# Changing a nanobody's interface with phosphomevalonate dehydratase

The target was phosphomevalonate dehydratase from Candidatus Lokiarchaeota, possibly a single domain of it. The site was a largely helical surface, with hydrophobic patches bordered by hydroxyl-bearing and charged side chains. All structures and binding outcomes here came from computation, and none was measured.

Target sequence: MNVLKSQRRGLKLTKILKGRSLSNGIVEGEAIVTKQPFSISAAFTFALIQKSKKCKVADRTHELYKKDVKDKILIFPYPIGTTTLGFVLLETIVRKMGPKAIVCEKGEPLMSSGAVAAEIFFDLKFPIIDQIDFSELEKIENNTIVKVNGDEGYIEIL

Starting nanobody: EVQLVESGGGQVETGGSLRLSCQASGSTSLIFAMAWFRQRPGKEREFVATIELDSGAKTYGSSVKGRFTISRDNAKSTVYLQMNSLKPEDTAVYYCYALRLLSESWGQGTQVTVSS

Modelled complex:
Amino acid sequence: MNVLKSQRRGLKLTKILKGRSLSNGIVEGEAIVTKQPFSISAAFTFALIQKSKKCKVADRTHELYKKDVKDKILIFPYPIGTTTLGFVLLETIVRKMGPKAIVCEKGEPLMSSGAVAAEIFFDLKFPIIDQIDFSELEKIENNTIVKVNGDEGYIEIL
Amino acid sequence: EVQLVESGGGQVETGGSLRLSCQASGSTSLIFAMAWFRQRPGKEREFVATIELDSGAKTYGSSVKGRFTISRDNAKSTVYLQMNSLKPEDTAVYYCYALRLLSESWGQGTQVTVSS
């Protein structure tokens, strides 16, 4: 590596936000950031029923309505919904049709149970990180490439 | 497993109404969505309507939006499809569908025939 590459790497302004890991895995992807609490069940159930090639948010009350979140890093303040949110998340992971990671300020045990079940029963990892102040998360611009390290509990803005 | 039984099909004139029912039985506690599909003569099965059973969130196929209403009675493990302003193009076998954790179930279907 030449001197210029070392200097750029040494001066690279990567920001690491540490939180709590709720589910293992390491992925990179484009961030989709929303200030609205997110209902996994309302957003993804229709795509599951349609066996869609895209994961368009079907929750008509959400600002992400009709946005495709497949293979994205989904970032929101906290999940809302009901006991089915873990089932729906597990289904999207197993069918490989949803986002590839979730990062939030306040996680939910049922959400993490879906991702953990995917790892235990299907050998599929879906990192989830919580306990990062949303005031920091909302500074991430949409489509920014981020690395989510669920094994170590951080997100890196690249 | 889950068994689904449709009822309420039949013959009706154009402009008329029908109400379909689908009752779920068996291992229903893990069902998180129910839906209606239909198969028109010579066509592939197509989506009609769905309801997410916990939140009540609903989605409709474009050809039936505004004319059909899906609803639920969770205590009876039953969903309904109210079909108004029926057209001959709505003639089909209507199938109930349930999505439960890691599985899906289909009903036997009920015939709806809309005469001109």

Residues are numbered sequentially along each chain, not by an antibody scheme. At the start, the binder's framework covered target F46 and I49, CDR1 and CDR3 met around target F87, and CDR2 faced target S41, T45 and T82. Each round began from the best design so far.

## Round 1: E52D

Binder E52 in CDR2 rested against target S41 and T45 and hydrogen-bonded to T84. The predicted affinity of the E52D variant came out ahead of the starting design's, and the change was kept.

D52 hydrogen-bonded to target S41 and T45, and binder D54 gained a bond to S41. The shorter side chain probably placed the same charge better between these hydroxyls.

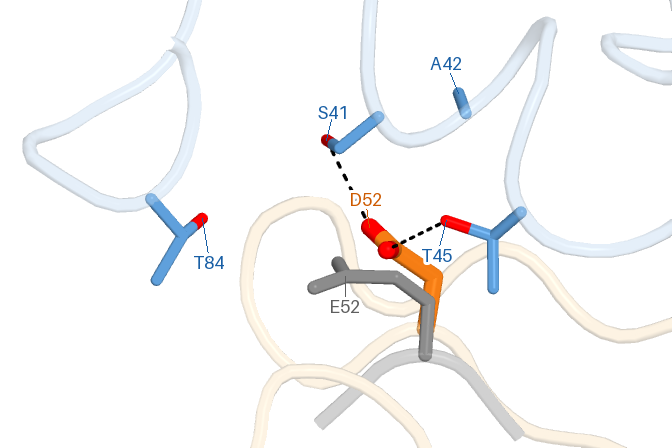
E52D beside target S41, A42, T45 and T84, with the old side chain gray, the new one orange and target residues blue. In every panel, a dashed line is a polar contact in that particular model; the discussion ignores those that don't recur across predictions.

## Round 2: L99K and R100K

In CDR3, L99 contacted target L48, while R100 only grazed target E91. With L99K and R100K, the nanobody was expected to bind more avidly than the best design so far. Both changes were carried forward.

K99 lay against target I49 and formed a salt bridge with E91, though near the like-charged R95. K100 stayed peripheral. Lysine's hydrocarbon stem and charged tip may suit this boundary between nonpolar and acidic surface, but neither change was tested alone.

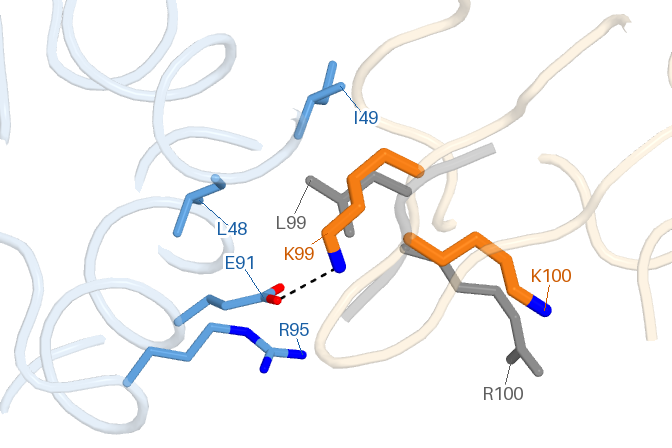
L99K and R100K with target L48, I49, E91 and R95.

## Round 3: Y97W and L101V

CDR3 residue Y97 touched target I49, and L101 touched target F87 and L90. The model suggested that Y97W with L101V left affinity far lower than before, and the pair was dropped.

Both new residues kept those partners, but binder K99 lost target I49. The bulkier tryptophan may have disturbed the loop, or the shorter valine may have filled its patch less well.

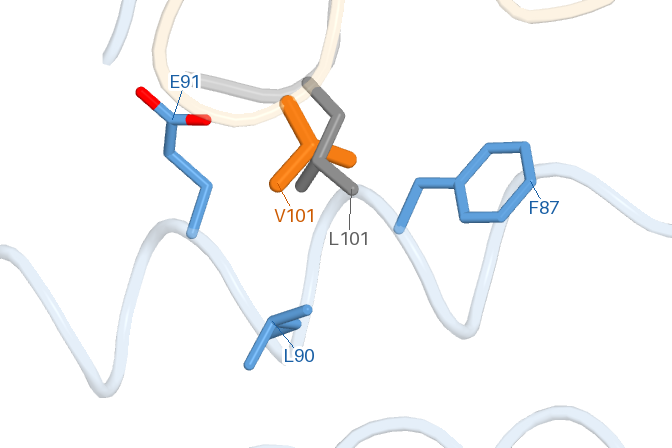
L101V with target F87, L90 and E91.

## Round 4: L30G and D52S

L30 in CDR1 leaned on target F87, and binder D52 hydrogen-bonded to target S41 and T45. Predicted binding deteriorated after L30G and D52S, so neither was kept.

G30 and S52 hardly reached those partners, and binder K99 lost target I49. Either the missing hydrophobic side chain or the lost hydrogen bonds could account for the decline.

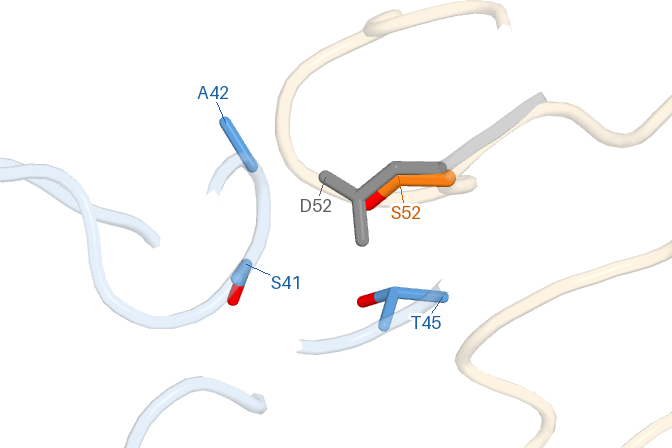
D52S with target S41, A42 and T45.

## Round 5: D52G

D52G removed the CDR2 carboxylate that bonded to target S41 and T45. Judged against the best design so far, the variant's modelled hold was looser, and D52 stayed.

Glycine made no stable contact, binder D54 lost target S41 and G81, and binder F32 lost target F87. This suggested that aspartate both engaged the target and helped position its own loop.

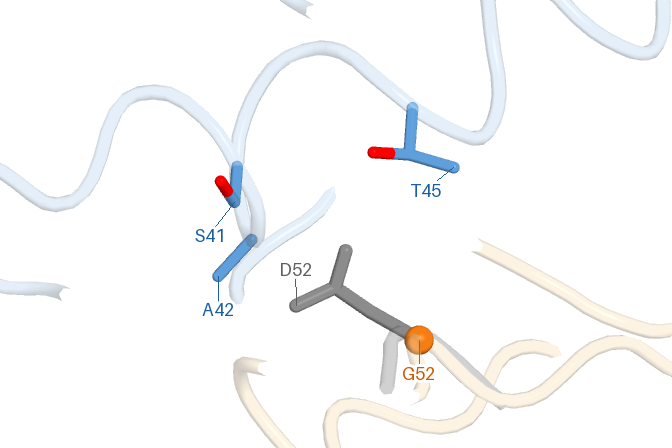
D52G with target S41, A42 and T45.

## Round 6: L30M

L30M replaced the CDR1 leucine lying against target F87. Its computed affinity came out about even with the best design so far, which was retained.

Methionine also reached F87, so this spot apparently accepted either of these similarly sized hydrophobic residues.

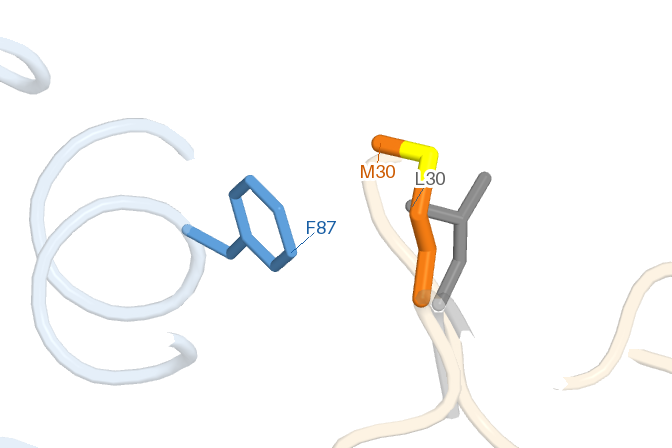
L30M with target F87.

## Round 7: S55D and K58R

In CDR2, S55 brushed target S39, S41 and A42, and K58 had only marginal contact with target R60. The binder with S55D and K58R was predicted to bind far less avidly than the best design so far and was set aside.

D55 settled against target A42, while R58 remained marginal. Binder D52 no longer sat snugly against target S41, and binder D54 lost target G81. Another carboxylate near D52 and D54 may have strained the loop, although the arginine's share was unknown.

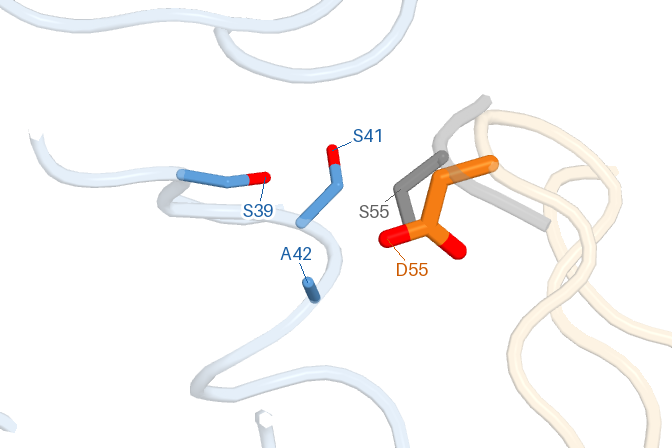
S55D with target S39, S41 and A42.

## Round 8: T59L and L101Q

T59 in CDR2 contacted target F46, and L101 in CDR3 covered target F87 and L90. In the model, T59L with L101Q left affinity much lower, and both were discarded.

The variant could not be placed reliably on the target, so its contacts offered no explanation. A polar amide on a hydrophobic patch and crowding at F46 were both possible causes.

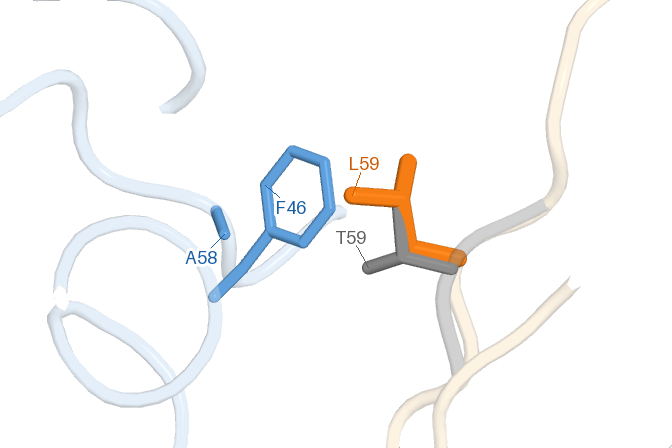
T59L with target F46 and A58, the variant overlaid on the earlier design's pose.

## Round 9: D52Y

D52Y put an aromatic ring where the binder's aspartate bonded to target S41 and T45. Computed binding deteriorated sharply, and the change was rejected.

Y52 touched T45 but made neither hydrogen bond. Binder D54 lost target G81 and its bond to the T82 backbone. The ring was probably too large for this polar corner.

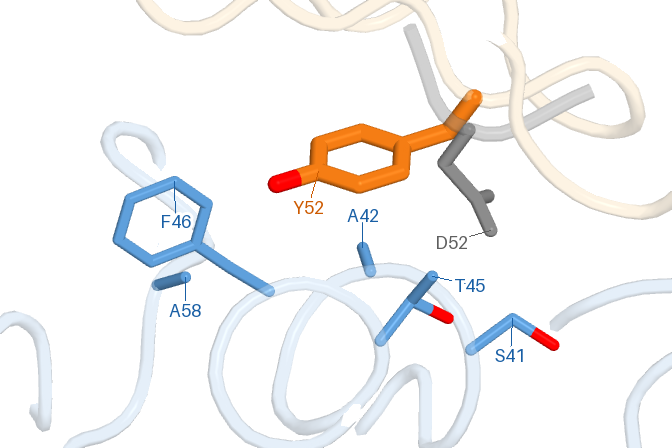
D52Y with target S41, A42, T45, F46 and A58.

## Round 10: I31M

I31 in CDR1 only skimmed target T84. The I31M variant's predicted hold was neither firmer nor looser than that of the best design so far, and isoleucine stayed.

M31 was just as peripheral, which likely explained the tolerance. Elsewhere, binder D54 gained a hydrogen bond to target T84, and binder F32 lost target F87.

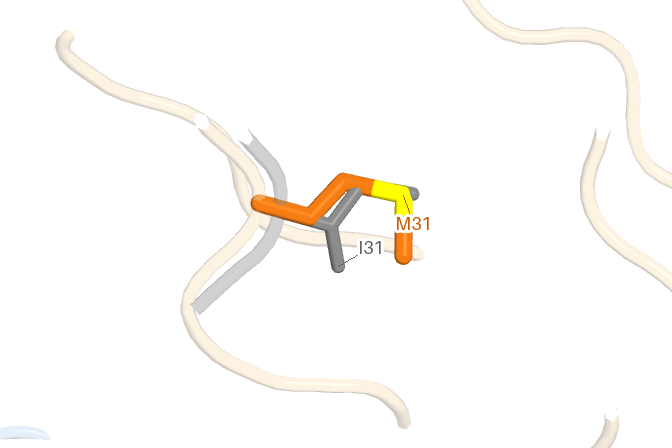
I31M, with no target residue near enough to be drawn.

## Round 11: I31V and K99G

Binder I31 lay at the edge of target T84, while binder K99 contacted target I49 and paired with E91. With I31V and K99G, predicted affinity came out behind the best design so far, and neither change was adopted.

V31 remained peripheral, G99 had no lasting contact, and binder L102 lost its close fit against target E91. Losing the lysine's interactions seemed the likelier cause, though it was not isolated.

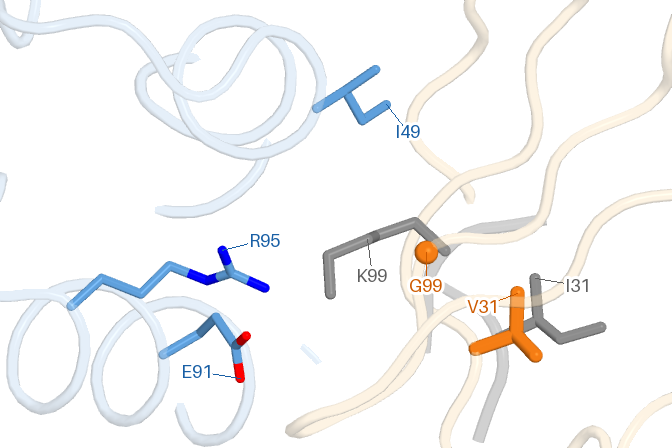
K99G and I31V with target I49, E91 and R95.

## Round 12: L30R and F32I

In CDR1, L30 touched target F87, and F32 nestled among target T45, L48, T84, F87 and V88. The binder with L30R and F32I was expected to bind much less avidly than the best design so far and was dropped.

R30 still reached F87, but I32 missed L48 and F87, and binder D52 lost its bond to target S41. Isoleucine may have underfilled the hollow, and arginine's charge may have been unwelcome on this nonpolar surface.

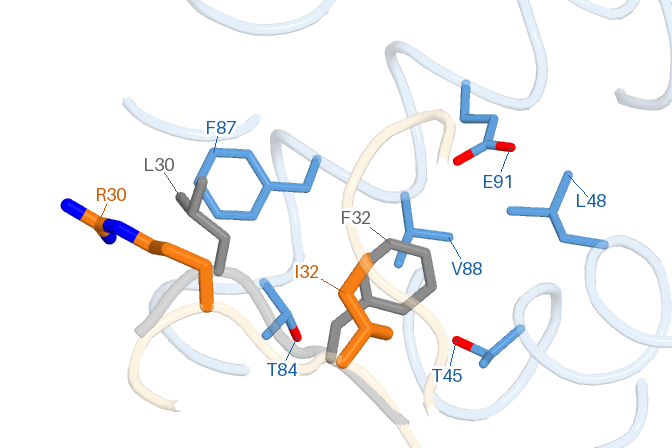
F32I and L30R with target T45, L48, T84, F87, V88 and E91.

## Round 13: D52H and L101Y

Binder D52 bonded to target S41 and T45, and binder L101 rested on target F87 and L90. The model indicated that D52H with L101Y left affinity far lower, so both were discarded.

No trustworthy bound arrangement emerged. Both changes introduced larger rings, making crowding plausible, but there were no contacts to confirm it.

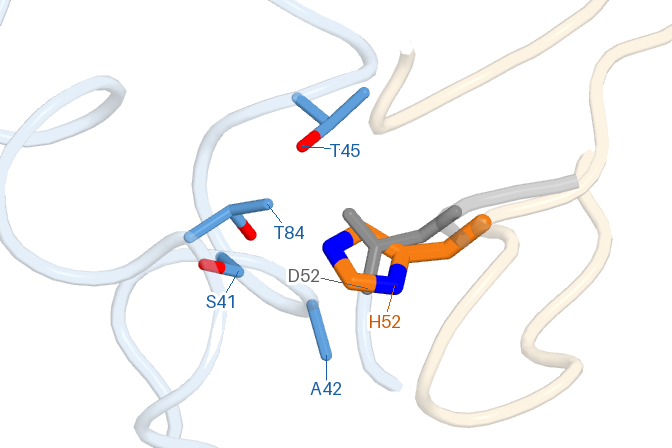
D52H with target S41, A42, T45 and T84.

## Round 14: T59V and K99N

Binder T59 met target F46, and binder K99 spanned target I49 and E91. Modelled binding deteriorated greatly after T59V and K99N, and the pair was not kept.

V59 still touched F46, whereas N99 scarcely reached target E91 and R95. The short, neutral asparagine gave up the salt bridge and the I49 contact, which may have mattered, as may the loss of threonine's hydroxyl.

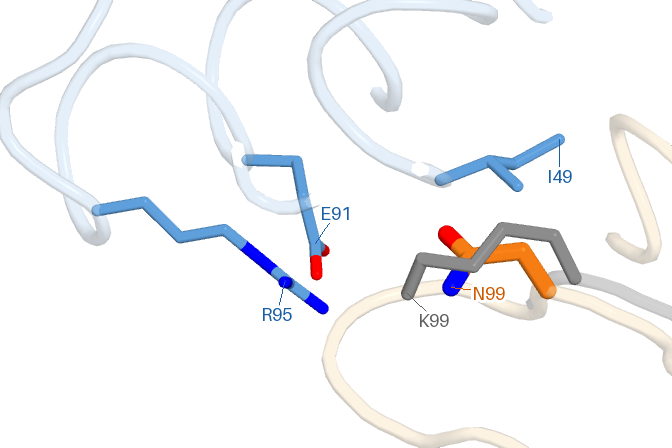
K99N with target I49, E91 and R95.

## Round 15: A33G and A57V

A33 in CDR1 lightly touched target T45 and I49, and A57 in CDR2 sat against target A42. Judged against the best design so far, the predicted hold with A33G and A57V was firmer. Both changes were carried forward.

V57 reached target D59 as well as A42, while G33 stayed marginal. Binder T50 gained target F46 and binder D52 fitted against target T45, though binder F32 lost target F87. Valine may have filled spare room and glycine may have let the surfaces settle together, but their effects were not separated.

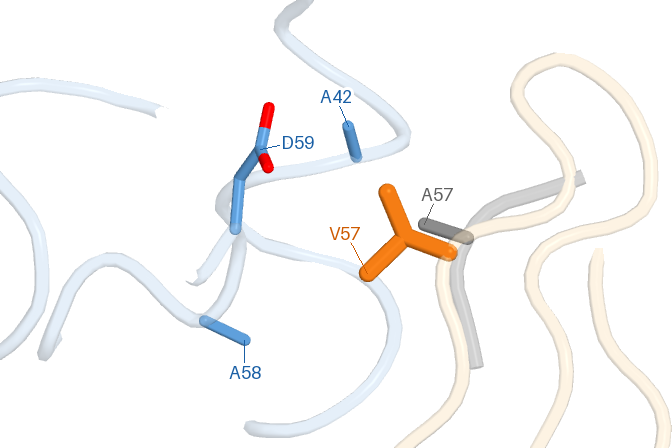
A57V with target A42, A58 and D59.

## Round 16: L30M

L30M was made on the updated binder, where L30 still contacted target F87. Its predicted affinity came out roughly level with the best design so far, and leucine was retained.

M30 kept the contact, and binder F32 regained F87. That restored contact apparently counted for little.

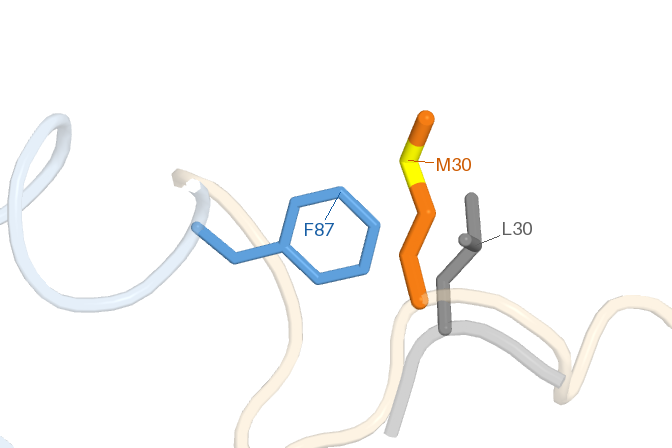
L30M beside target F87.

## Round 17: Y97H and L102I

In CDR3, Y97 lay against target I49. L102 touched target V94 and F122 and made a backbone hydrogen bond to E91. With Y97H and L102I, the nanobody was predicted to bind less avidly than the best design so far, and neither change was kept.

All those contacts persisted, and binder A35 gained target I49, so the contacts did not explain the decline.

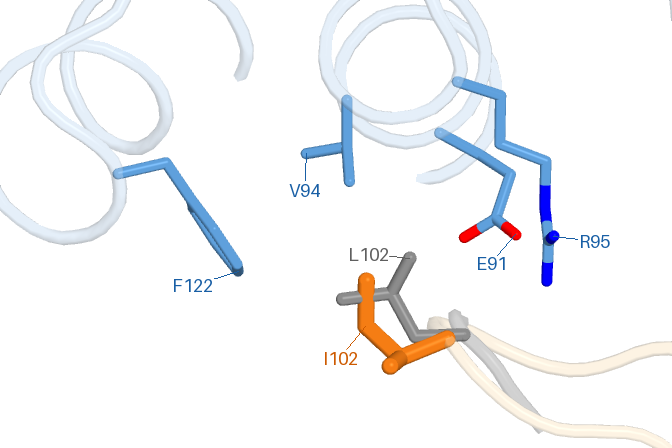
L102I with target E91, V94, R95 and F122.

## The design with A33G, E52D, A57V, L99K and R100K

The best design overall came from round 15. It was predicted to bind far better than the start, and its interface was modelled with confidence.

Final sequence: EVQLVESGGGQVETGGSLRLSCQASGSTSLIFGMAWFRQRPGKEREFVATIDLDSGVKTYGSSVKGRFTISRDNAKSTVYLQMNSLKPEDTAVYYCYAKKLLSESWGQGTQVTVSS

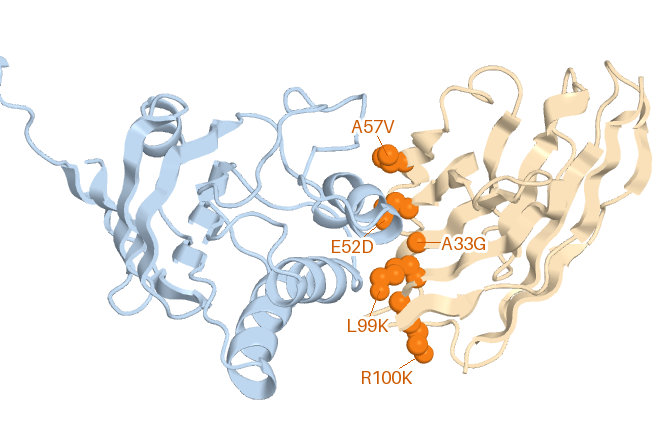
The whole final complex, with the target pale blue, the binder pale orange and side chains that differ from the start as orange spheres.

## What this target wants from a binder

The predictions most clearly favored aspartate at binder position 52, hydrogen-bonded to target S41 and T45, with binder D54 engaging target T82 nearby. Glutamate, glycine and tyrosine at 52 each fared worse in direct comparisons. On the evidence of paired changes, they also favored lysine at 99, reaching target I49 and E91, and valine at 57 together with glycine at 33.

The favored designs kept hydrophobic cover from binder F32 between target L48 and V88, binder L101 on target F87 and L90, and binder L102 on target V94 and F122. Binder Y97 and T59, along with the unvaried F37, F47 and T50, covered target I49 and F46. Binder positions 30 and 31 tolerated methionine without gain.

The predictions disfavored variants that put a ring at 52, shortened and neutralized 99, added an acid at 55, or replaced F32, T59, Y97, L101 or L102. Apart from position 52, these warnings rested on paired changes, so the cost of each individual change remained uncertain.